How can one small protein complement a surface where greasy and aromatic side chains lie among charges of both signs? That is the problem posed by this largely helical site on a bacterial tetratricopeptide repeat protein. Covering nonpolar surface is generally favorable, but polar groups that lose their water need new partners.

Target sequence: MLLDSERYEAVIAYGKEAINQLDDNKIEAGFSIAEQGWEAFPDSGAKWNQAYNYAKTFFLRALKYNNLPIAKQWLDRMVENNNTLHLFESEIEHMQAKYEFETGNKEEAFQLWKNLVKQKGVGYRYFEYDDPKYKEFYNTRK

Starting minibinder, 79 residues: SKLRKEVLELLIYADKLLNDVLNMPGQAEAPFALQKKYNEIQYKLKQAEEGELEEIKKEVIELIKEAEEVIKEYKKSQQ

Modelled complex:
Amino acid sequence: MLLDSERYEAVIAYGKEAINQLDDNKIEAGFSIAEQGWEAFPDSGAKWNQAYNYAKTFFLRALKYNNLPIAKQWLDRMVENNNTLHLFESEIEHMQAKYEFETGNKEEAFQLWKNLVKQKGVGYRYFEYDDPKYKEFYNTRK
Amino acid sequence: SKLRKEVLELLIYADKLLNDVLNMPGQAEAPFALQKKYNEIQYKLKQAEEGELEEIKKEVIELIKEAEEVIKEYKKSQQ
């Protein structure tokens, strides 16, 4: 379901402020504000189309900072949302592979990317457009 | 269908550009504005019939142009 424009604008007001704090190197404050935006989704973020990319924003930022516990929290939200809505099936597998790679679970990451490549659909494009280290790892190991 | 696959590939490229914008410091407004449009297009595409795909394709192309302009302006400001 799409959240109405007024309530979604309230959510992204928190998201914008969170990004401003993160860009100002106020990492703890930034993620705390991001949580307030997540809690502003009515009922559960799992049911709203806009919630996946909101969570992905902070998942990618947490990975950038090598904060794996926070990254896992946001990834779990993305996974729950996709399990409800099924809008991001190929992308979610790529994002899970990235997380596993960054935690050192290289075999798990490889299997996830192997599945993505085997699908031969558009999901392979997420792998292609990301940091070349992921593609290099995959190609070296296969 | 061939058209549906083409629209999906364009949408994935649009998403790549949105991530590039998100990684540009000081750009908190642009990434969320673009993300809003992306979410609306993704929702339409999930429900789309074959006859609706050409209009959705145009929407994705416009999103791509908008994202590319944001990136271009940011790079120009770094000179």
């Amino acid at each position: 379901m799409l959240l109405d424009s007024e309530r979604y604008e309230a959510v992204i007001a928190y998201g914008k402020e969170a990004i401003n704090q993160l860009d100002d190197n106020k990492i703890e404050a930034g993620f705390s504000i991001a949580e307030q935006g997540w809690e502003a989704f009515p009922d559960s973020g799992a049911k709203w189309n806009q919630a996946y990319n909101y969570a992905k924003t902070f998942f990618l930022r947490a990975l950038k900072y090598n904060n794996l516990p926070i990254a896992k929290q946001w990834l779990d939200r993305m996974v729950e949302n996709n399990n409800t809505l099924h809008l991001f099936e190929s992308e979610i597998e790529h994002m899970q592979a990235k997380y596993e790679f960054e935690t050192g679970n290289k075999e798990e990451a490889f299997q996830l990317w192997k599945n993505l490549v085997k699908q031969k659909g558009v999901g392979y494009r997420y792998f292609e457009y990301d940091d070349p280290k992921y593609k290099e790892f995959y190609n070296t190991r296969k | 269908s061939k058209l549906r696959k083409e629209v999906l590939e364009l949408l994935i490229y649009a998403d790549k550009l949105l991530n590039d914008v998100l990684n540009m410091p000081g750009q908190a407004e642009a990434p969320f504005a673009l993300q809003k449009k992306y979410n609306e297009i993704q929702y339409k595409l999930k429900q789309a019939e074959e006859g609706e795909l050409e209009e959705i394709k145009k929407e994705v192309i416009e999103l791509i142009k908008e994202a590319e302009e944001v990136i271009k302006e940011y790079k120009k400001s770094q000179q």

The binder meets the target with two helices and the loop between them. Each mutation's effect is inferred from how a structure prediction model rates the interface, so structures and outcomes alike are computed, not measured. All mutations are in the binder, and each mutant is compared with the parent, the best design so far.

What happens with K5L, which swaps lysine for leucine early in the first helix?

Prediction: The mutant ranks higher, and K5L is carried forward. The lysine rests against target V122, whereas the leucine only grazes it, so closer packing does not explain the gain. An uncharged side chain with a strong preference for helices may simply suit this position.

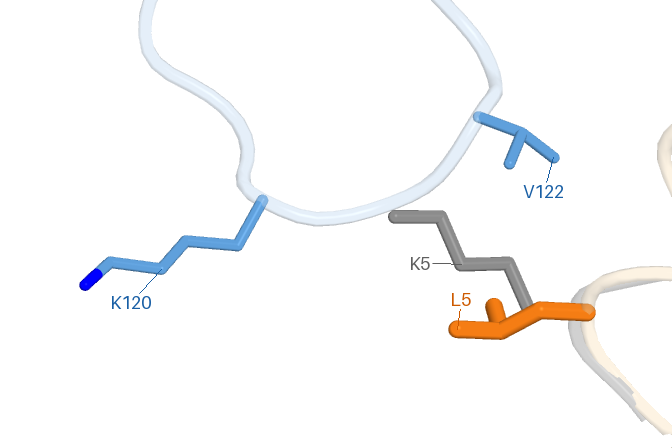
K5L beside target K120 and V122, with the old side chain gray, the new one orange and target residues blue. Dashes in these pictures mark polar contacts in a single prediction; the discussion ignores those that don't recur across predictions.

What if L5E puts an acid at the same position?

Prediction: Predicted binding is reduced, and the parent keeps L5. The leucine's light touch on target V122 gives way to a glutamate with no lasting contact. A nonpolar valine offers a carboxylate little, which may be why leucine is preferred here to either charged residue.

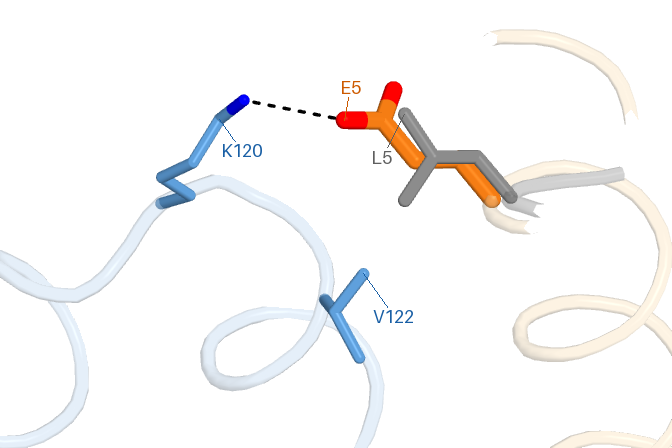
L5E with target K120 and V122.

How does N19F, an aromatic ring farther along the first helix, fare?

Prediction: The modelled interface deteriorates sharply. Binder N19 only brushes target K56 and L60, while phenylalanine settles against that leucine, and binder L22 gains contact with target I19. The added packing does not account for the loss, though a large nonpolar ring may be a poor neighbor for the charge on target K56.

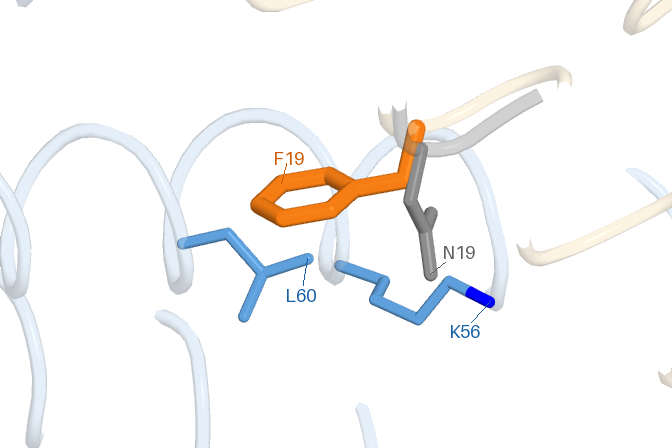
N19F with target K56 and L60.

What does F32E do in the second helix?

Prediction: It is predicted to diminish binding greatly. Binder F32 lies against target I12, G15, K16, I19 and Y54, where the glycine's lack of a side chain probably leaves room for a ring. With glutamate, the binder cannot be placed reliably. The likely cause is a charge in a patch that favors nonpolar cover.

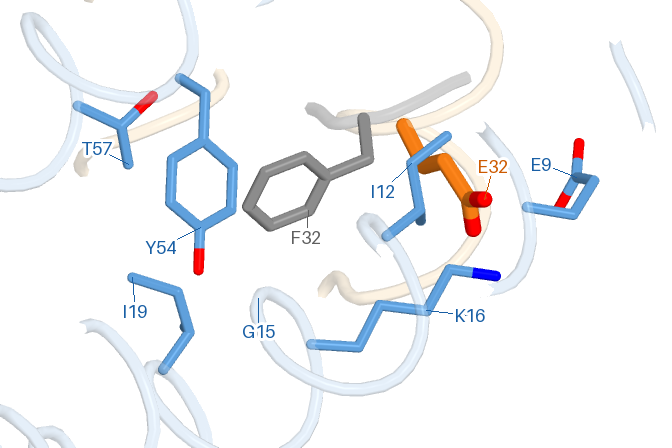
F32E laid onto the parent's pose, with target I12, G15, K16, I19 and Y54.

Back in the first helix, what comes of E9F?

Prediction: This mutant ranks far lower. Binder E9 forms a salt bridge with target R125. Phenylalanine lies against that arginine but cannot pair with its charge, and binder I12 loses contact with target V122. Packing by this ring appears to be a poor substitute for the polar interaction.

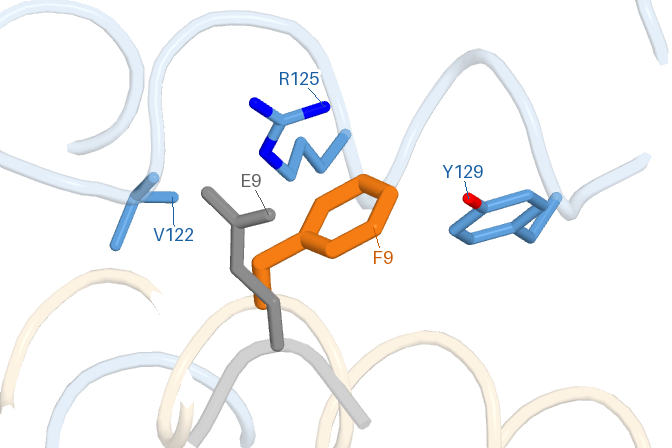
E9F with target V122, R125 and Y129.

How is I12L, an exchange of isomers in the middle of the first helix, received?

Prediction: It is inferior by the score. Both side chains contact target V122, R125, Y126 and Y129, but in the mutant the distant binder Q42 loses its hydrogen bond to the backbone of target L87. Moving the side chain's branch point may alter how the binder sits, although the local contacts reveal no cause.

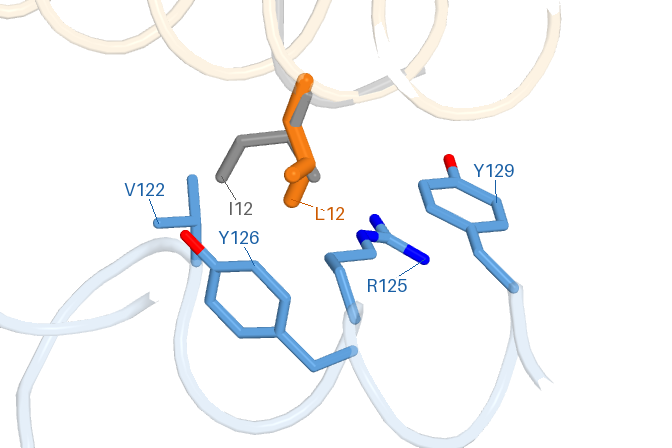
I12L among target V122, R125, Y126 and Y129.

And I12D, which places a short acid there?

Prediction: Predicted binding is greatly reduced. The isoleucine's contacts with target V122, R125, Y126 and Y129 give way to a complex whose arrangement is uncertain. Aspartate has little nonpolar surface to offer the valine and tyrosines, and stripping water from its charge is probably costly, even near an arginine.

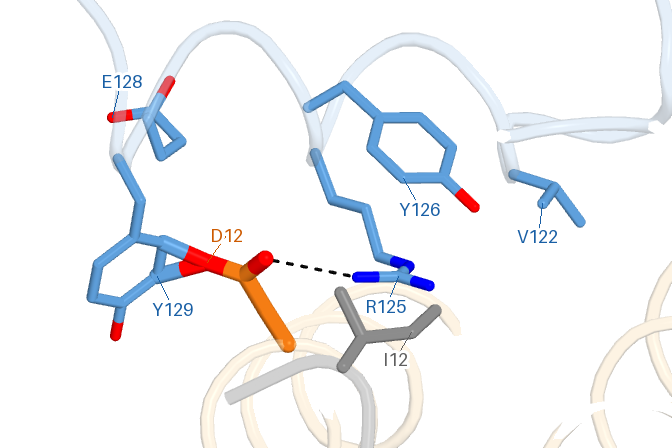
I12D with target V122, R125, Y126, E128 and Y129.

What is the effect of L22P, near the end of the first helix?

Prediction: The mutant falls far below the parent. Binder L22 leans on target T57, and its backbone forms a hydrogen bond with target R61. With proline, no dependable placement of the binder emerges. Proline lacks the backbone NH that a helix uses for its own hydrogen bonds, so it may distort this turn as well as remove the leucine's packing.

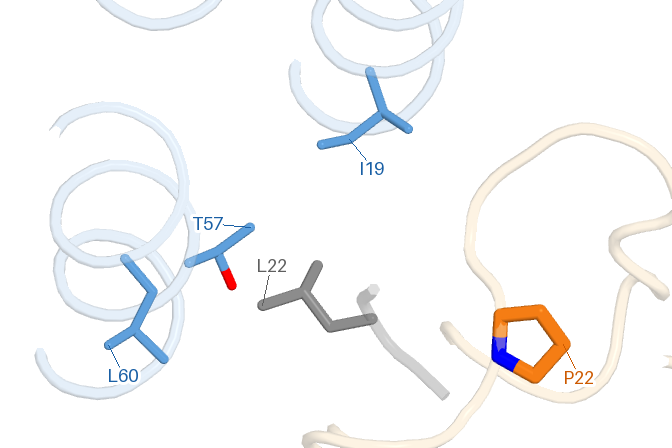
L22P laid onto the parent's pose, with target I19, T57 and L60.

What follows when E9W brings tryptophan into the first helix?

Prediction: Predicted binding is essentially unchanged, and the parent keeps E9. The salt bridge to target R125 is replaced by packing against that residue and a hydrogen bond to the backbone of target G121. Meanwhile, binder I12 loses target V122, and binder Q42 its bond to target L87. Unlike phenylalanine, tryptophan has a ring NH to donate, so the new hydrogen bond may explain why it breaks even.

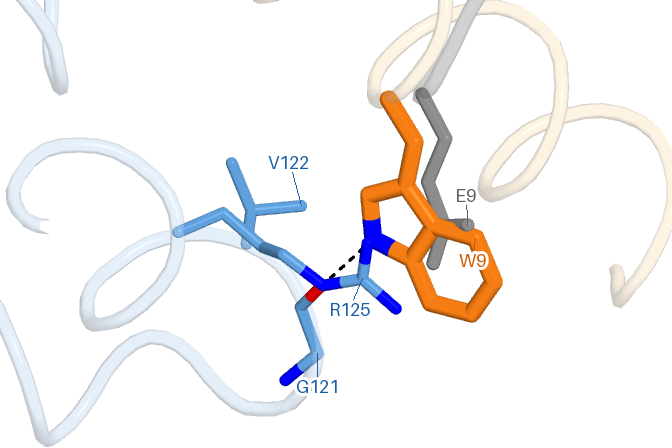
E9W with target G121, V122 and R125.

How does L22K, with its long, positively charged side chain, compare?

Prediction: It is far inferior by the score. Like leucine, the lysine touches target T57 and keeps the backbone bond to target R61. It also forms a hydrogen bond with that threonine, while binder Q35 loses its own bond there. The lysine may be displacing an established partner and bringing a charge to a spot better served by hydrocarbon.

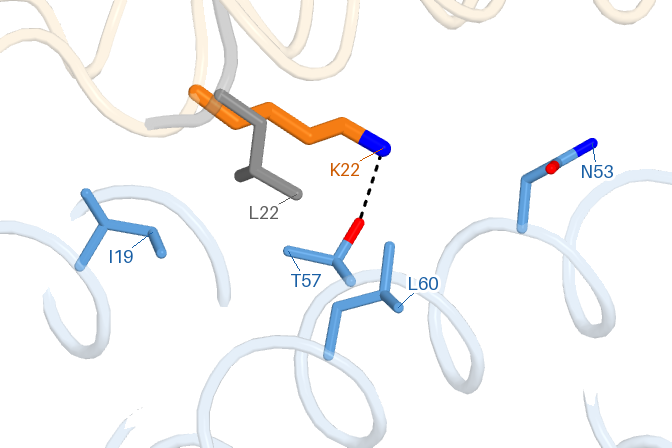
L22K with target I19, N53, T57 and L60.

What if E9R reverses the charge at binder position 9?

Prediction: A steep drop in binding is predicted. The glutamate's salt bridge with target R125 is no longer possible, and the binder's position on the target becomes doubtful. Repulsion between the two arginines is a plausible cause, though such an uncertain structure cannot confirm it.

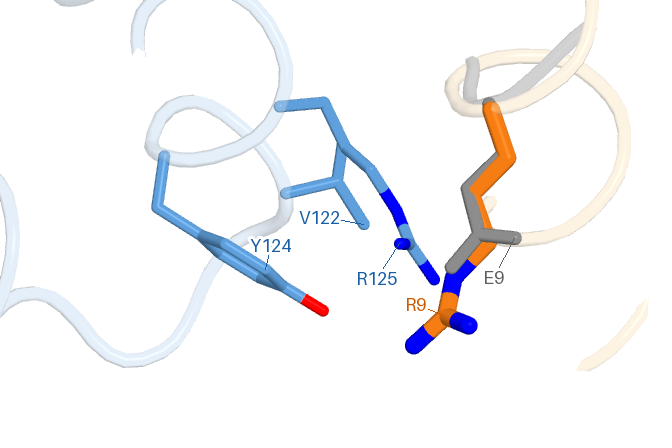
E9R laid onto the parent's pose, with target V122, Y124 and R125.

Where does D15Q, which trades an acid for a longer amide in the first helix, lead?

Prediction: The modelled interface improves, and D15Q joins K5L in the parent. The aspartate makes a salt bridge with target K56 but also sits close to the negative charge of target E91. Glutamine instead forms hydrogen bonds with target E91 and Y126 and rests against the tyrosine. Nearby, binder N19 gains hydrogen bonds to target K56 and E91. Relief of the repulsion, together with these new bonds, seems to outweigh the lost salt bridge.

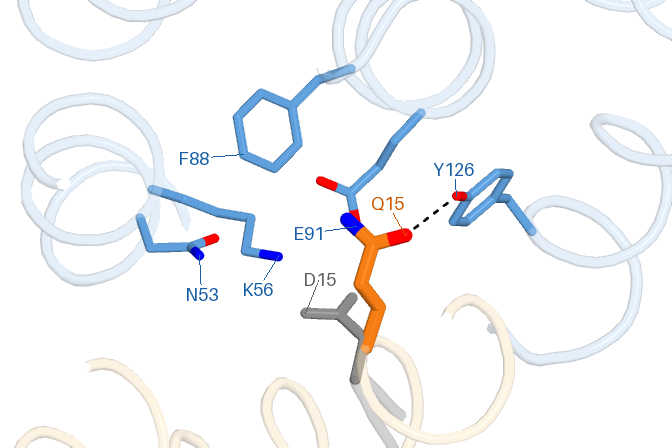
D15Q with target N53, K56, F88, E91 and Y126.

What results from Y13E, an acid in place of a ring on the first helix?

Prediction: This mutant ranks much lower. Binder Y13 lies against target Y129, whereas glutamate makes a hydrogen bond to it. On the second helix, binder K36 also loses contact with target Y8. A hydrogen bond that must compete with water probably cannot repay the loss of contact between two aromatic side chains.

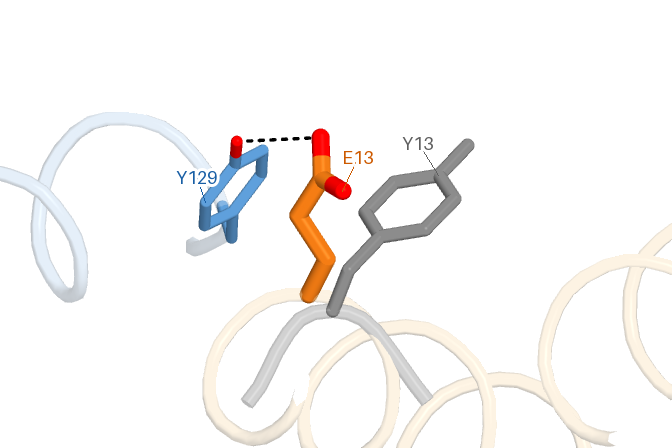
Y13E beside target Y129.

How does A28W, at the start of the second helix, turn out?

Prediction: It is predicted to diminish binding substantially. Alanine and tryptophan both contact target K16 and I19, so the much larger side chain finds no new partner. The contacts leave the loss unexplained, but the helix may approach the target too closely here to accommodate such bulk comfortably.

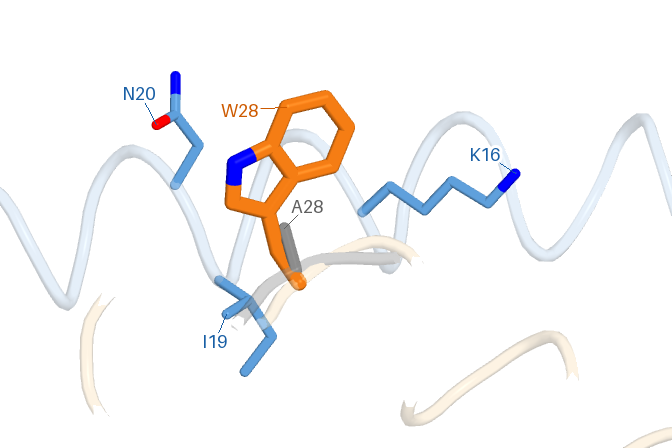
A28W with target K16, I19 and N20.

What does I12F bring by setting a ring beside the target's tyrosines?

Prediction: The mutant ranks about level with the parent, which keeps I12. In this parent the isoleucine touches target V122, Y126 and Y129. Phenylalanine retains both tyrosines and exchanges the valine for target R125, while binder Y13 and Q15 lose their packing against target Y129 and Y126, respectively. The ring seems to fit, but what it adds may be offset by what its neighbors give up.

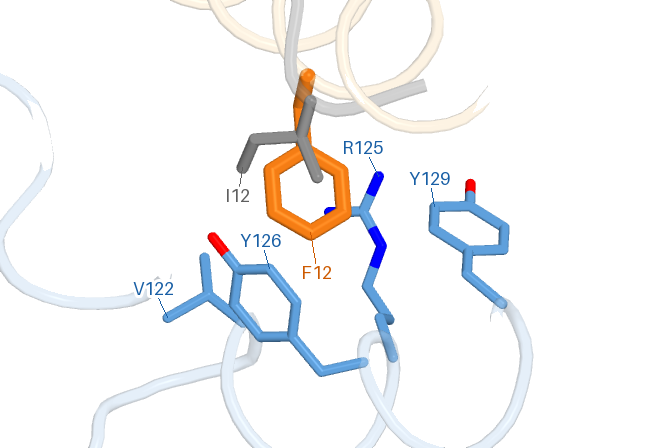
I12F among target V122, R125, Y126 and Y129.

And Y13K, which puts a positive charge at the next position?

Prediction: The modelled interface deteriorates severely. Where the tyrosine meets target Y129, lysine finds no consistent partner, and the binder shifts on the target. Binder Q15 and N19 both lose their hydrogen bonds to target E91, and the backbone of binder N23 loses one to target K64. Since either charge does badly at position 13, the missing ring is the likelier common cause.

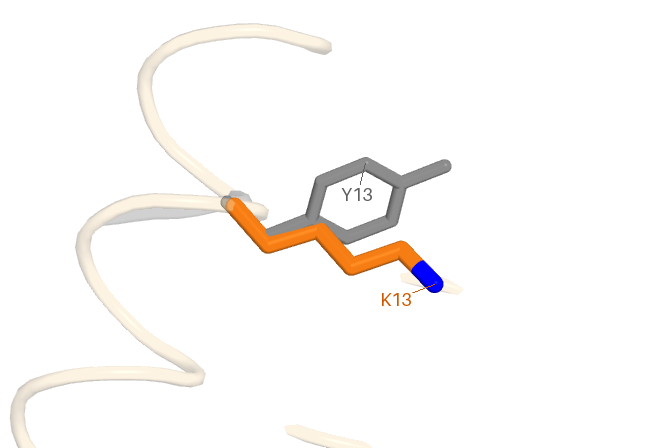
Y13K, with the parent binder laid onto the mutant's pose and no target residue near enough to be drawn.

What happens when P31F replaces the proline early in the second helix?

Prediction: The mutation is predicted to boost binding, and it is kept. The proline has no stable contact with the target, whereas phenylalanine reaches target T57. Binder L5 and Y43 also gain packing against target V122 and N49, respectively. The polar contacts rearrange: binder Q15 now bonds to target K56, giving up its bond to target E91 and its packing against target Y126, and binder N19 loses its bond to that lysine. The gain may come from the new ring contact, from a more regular helix without proline, or from both.

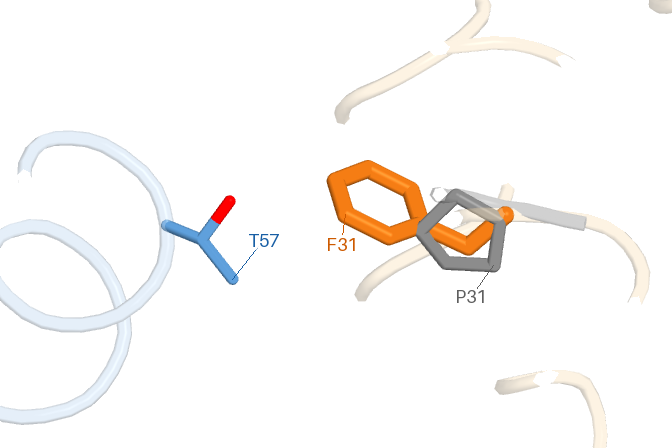
P31F beside target T57.

Which design is the best overall?

It is K5L+D15Q+P31F, which ranks far higher than the starting design and has a confidently predicted interface.

Final sequence: SKLRLEVLELLIYAQKLLNDVLNMPGQAEAFFALQKKYNEIQYKLKQAEEGELEEIKKEVIELIKEAEEVIKEYKKSQQ

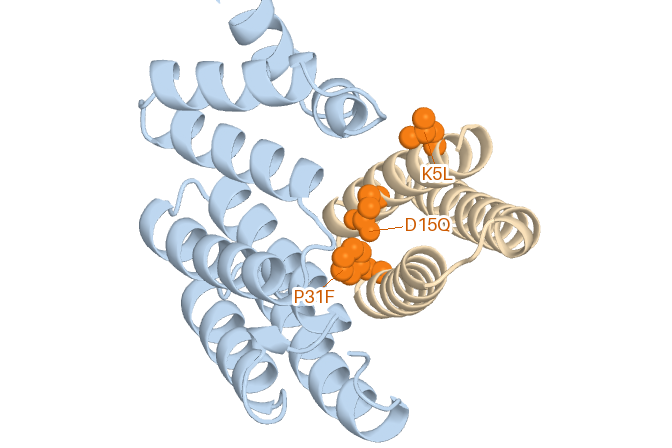
The whole final complex, with the target pale blue, the binder pale orange and the side chains changed by K5L+D15Q+P31F as orange spheres.

What does this target want from a binder?

The predictions favor nonpolar cover for two patches. On the first helix, binder I12 meets target V122, R125, Y126 and Y129, flanked by L5 on the valine and the aromatic Y13 on target Y129. Shape matters at position 12, where phenylalanine matches isoleucine but leucine falls short. On the second helix, binder F32 covers target I12, G15, K16 and I19, with a small alanine preferred to tryptophan at position 28. Binder L22 and F31 add nonpolar contact around target T57.

Among the polar positions, the predictions favor glutamate at binder position 9 opposite target R125, with tryptophan an even trade, and neutral amides at 15 and 19 near the oppositely charged target K56 and E91. Binder E29, Q35, K36, N39 and Q42 supply further salt bridges and hydrogen bonds in the model, though no mutant tests them.

The changes to avoid, by these predictions, are charges in place of the nonpolar or aromatic side chains at binder positions 5, 12, 13, 22 and 32, arginine at 9, phenylalanine at 9 or 19, tryptophan at 28 and proline at 22.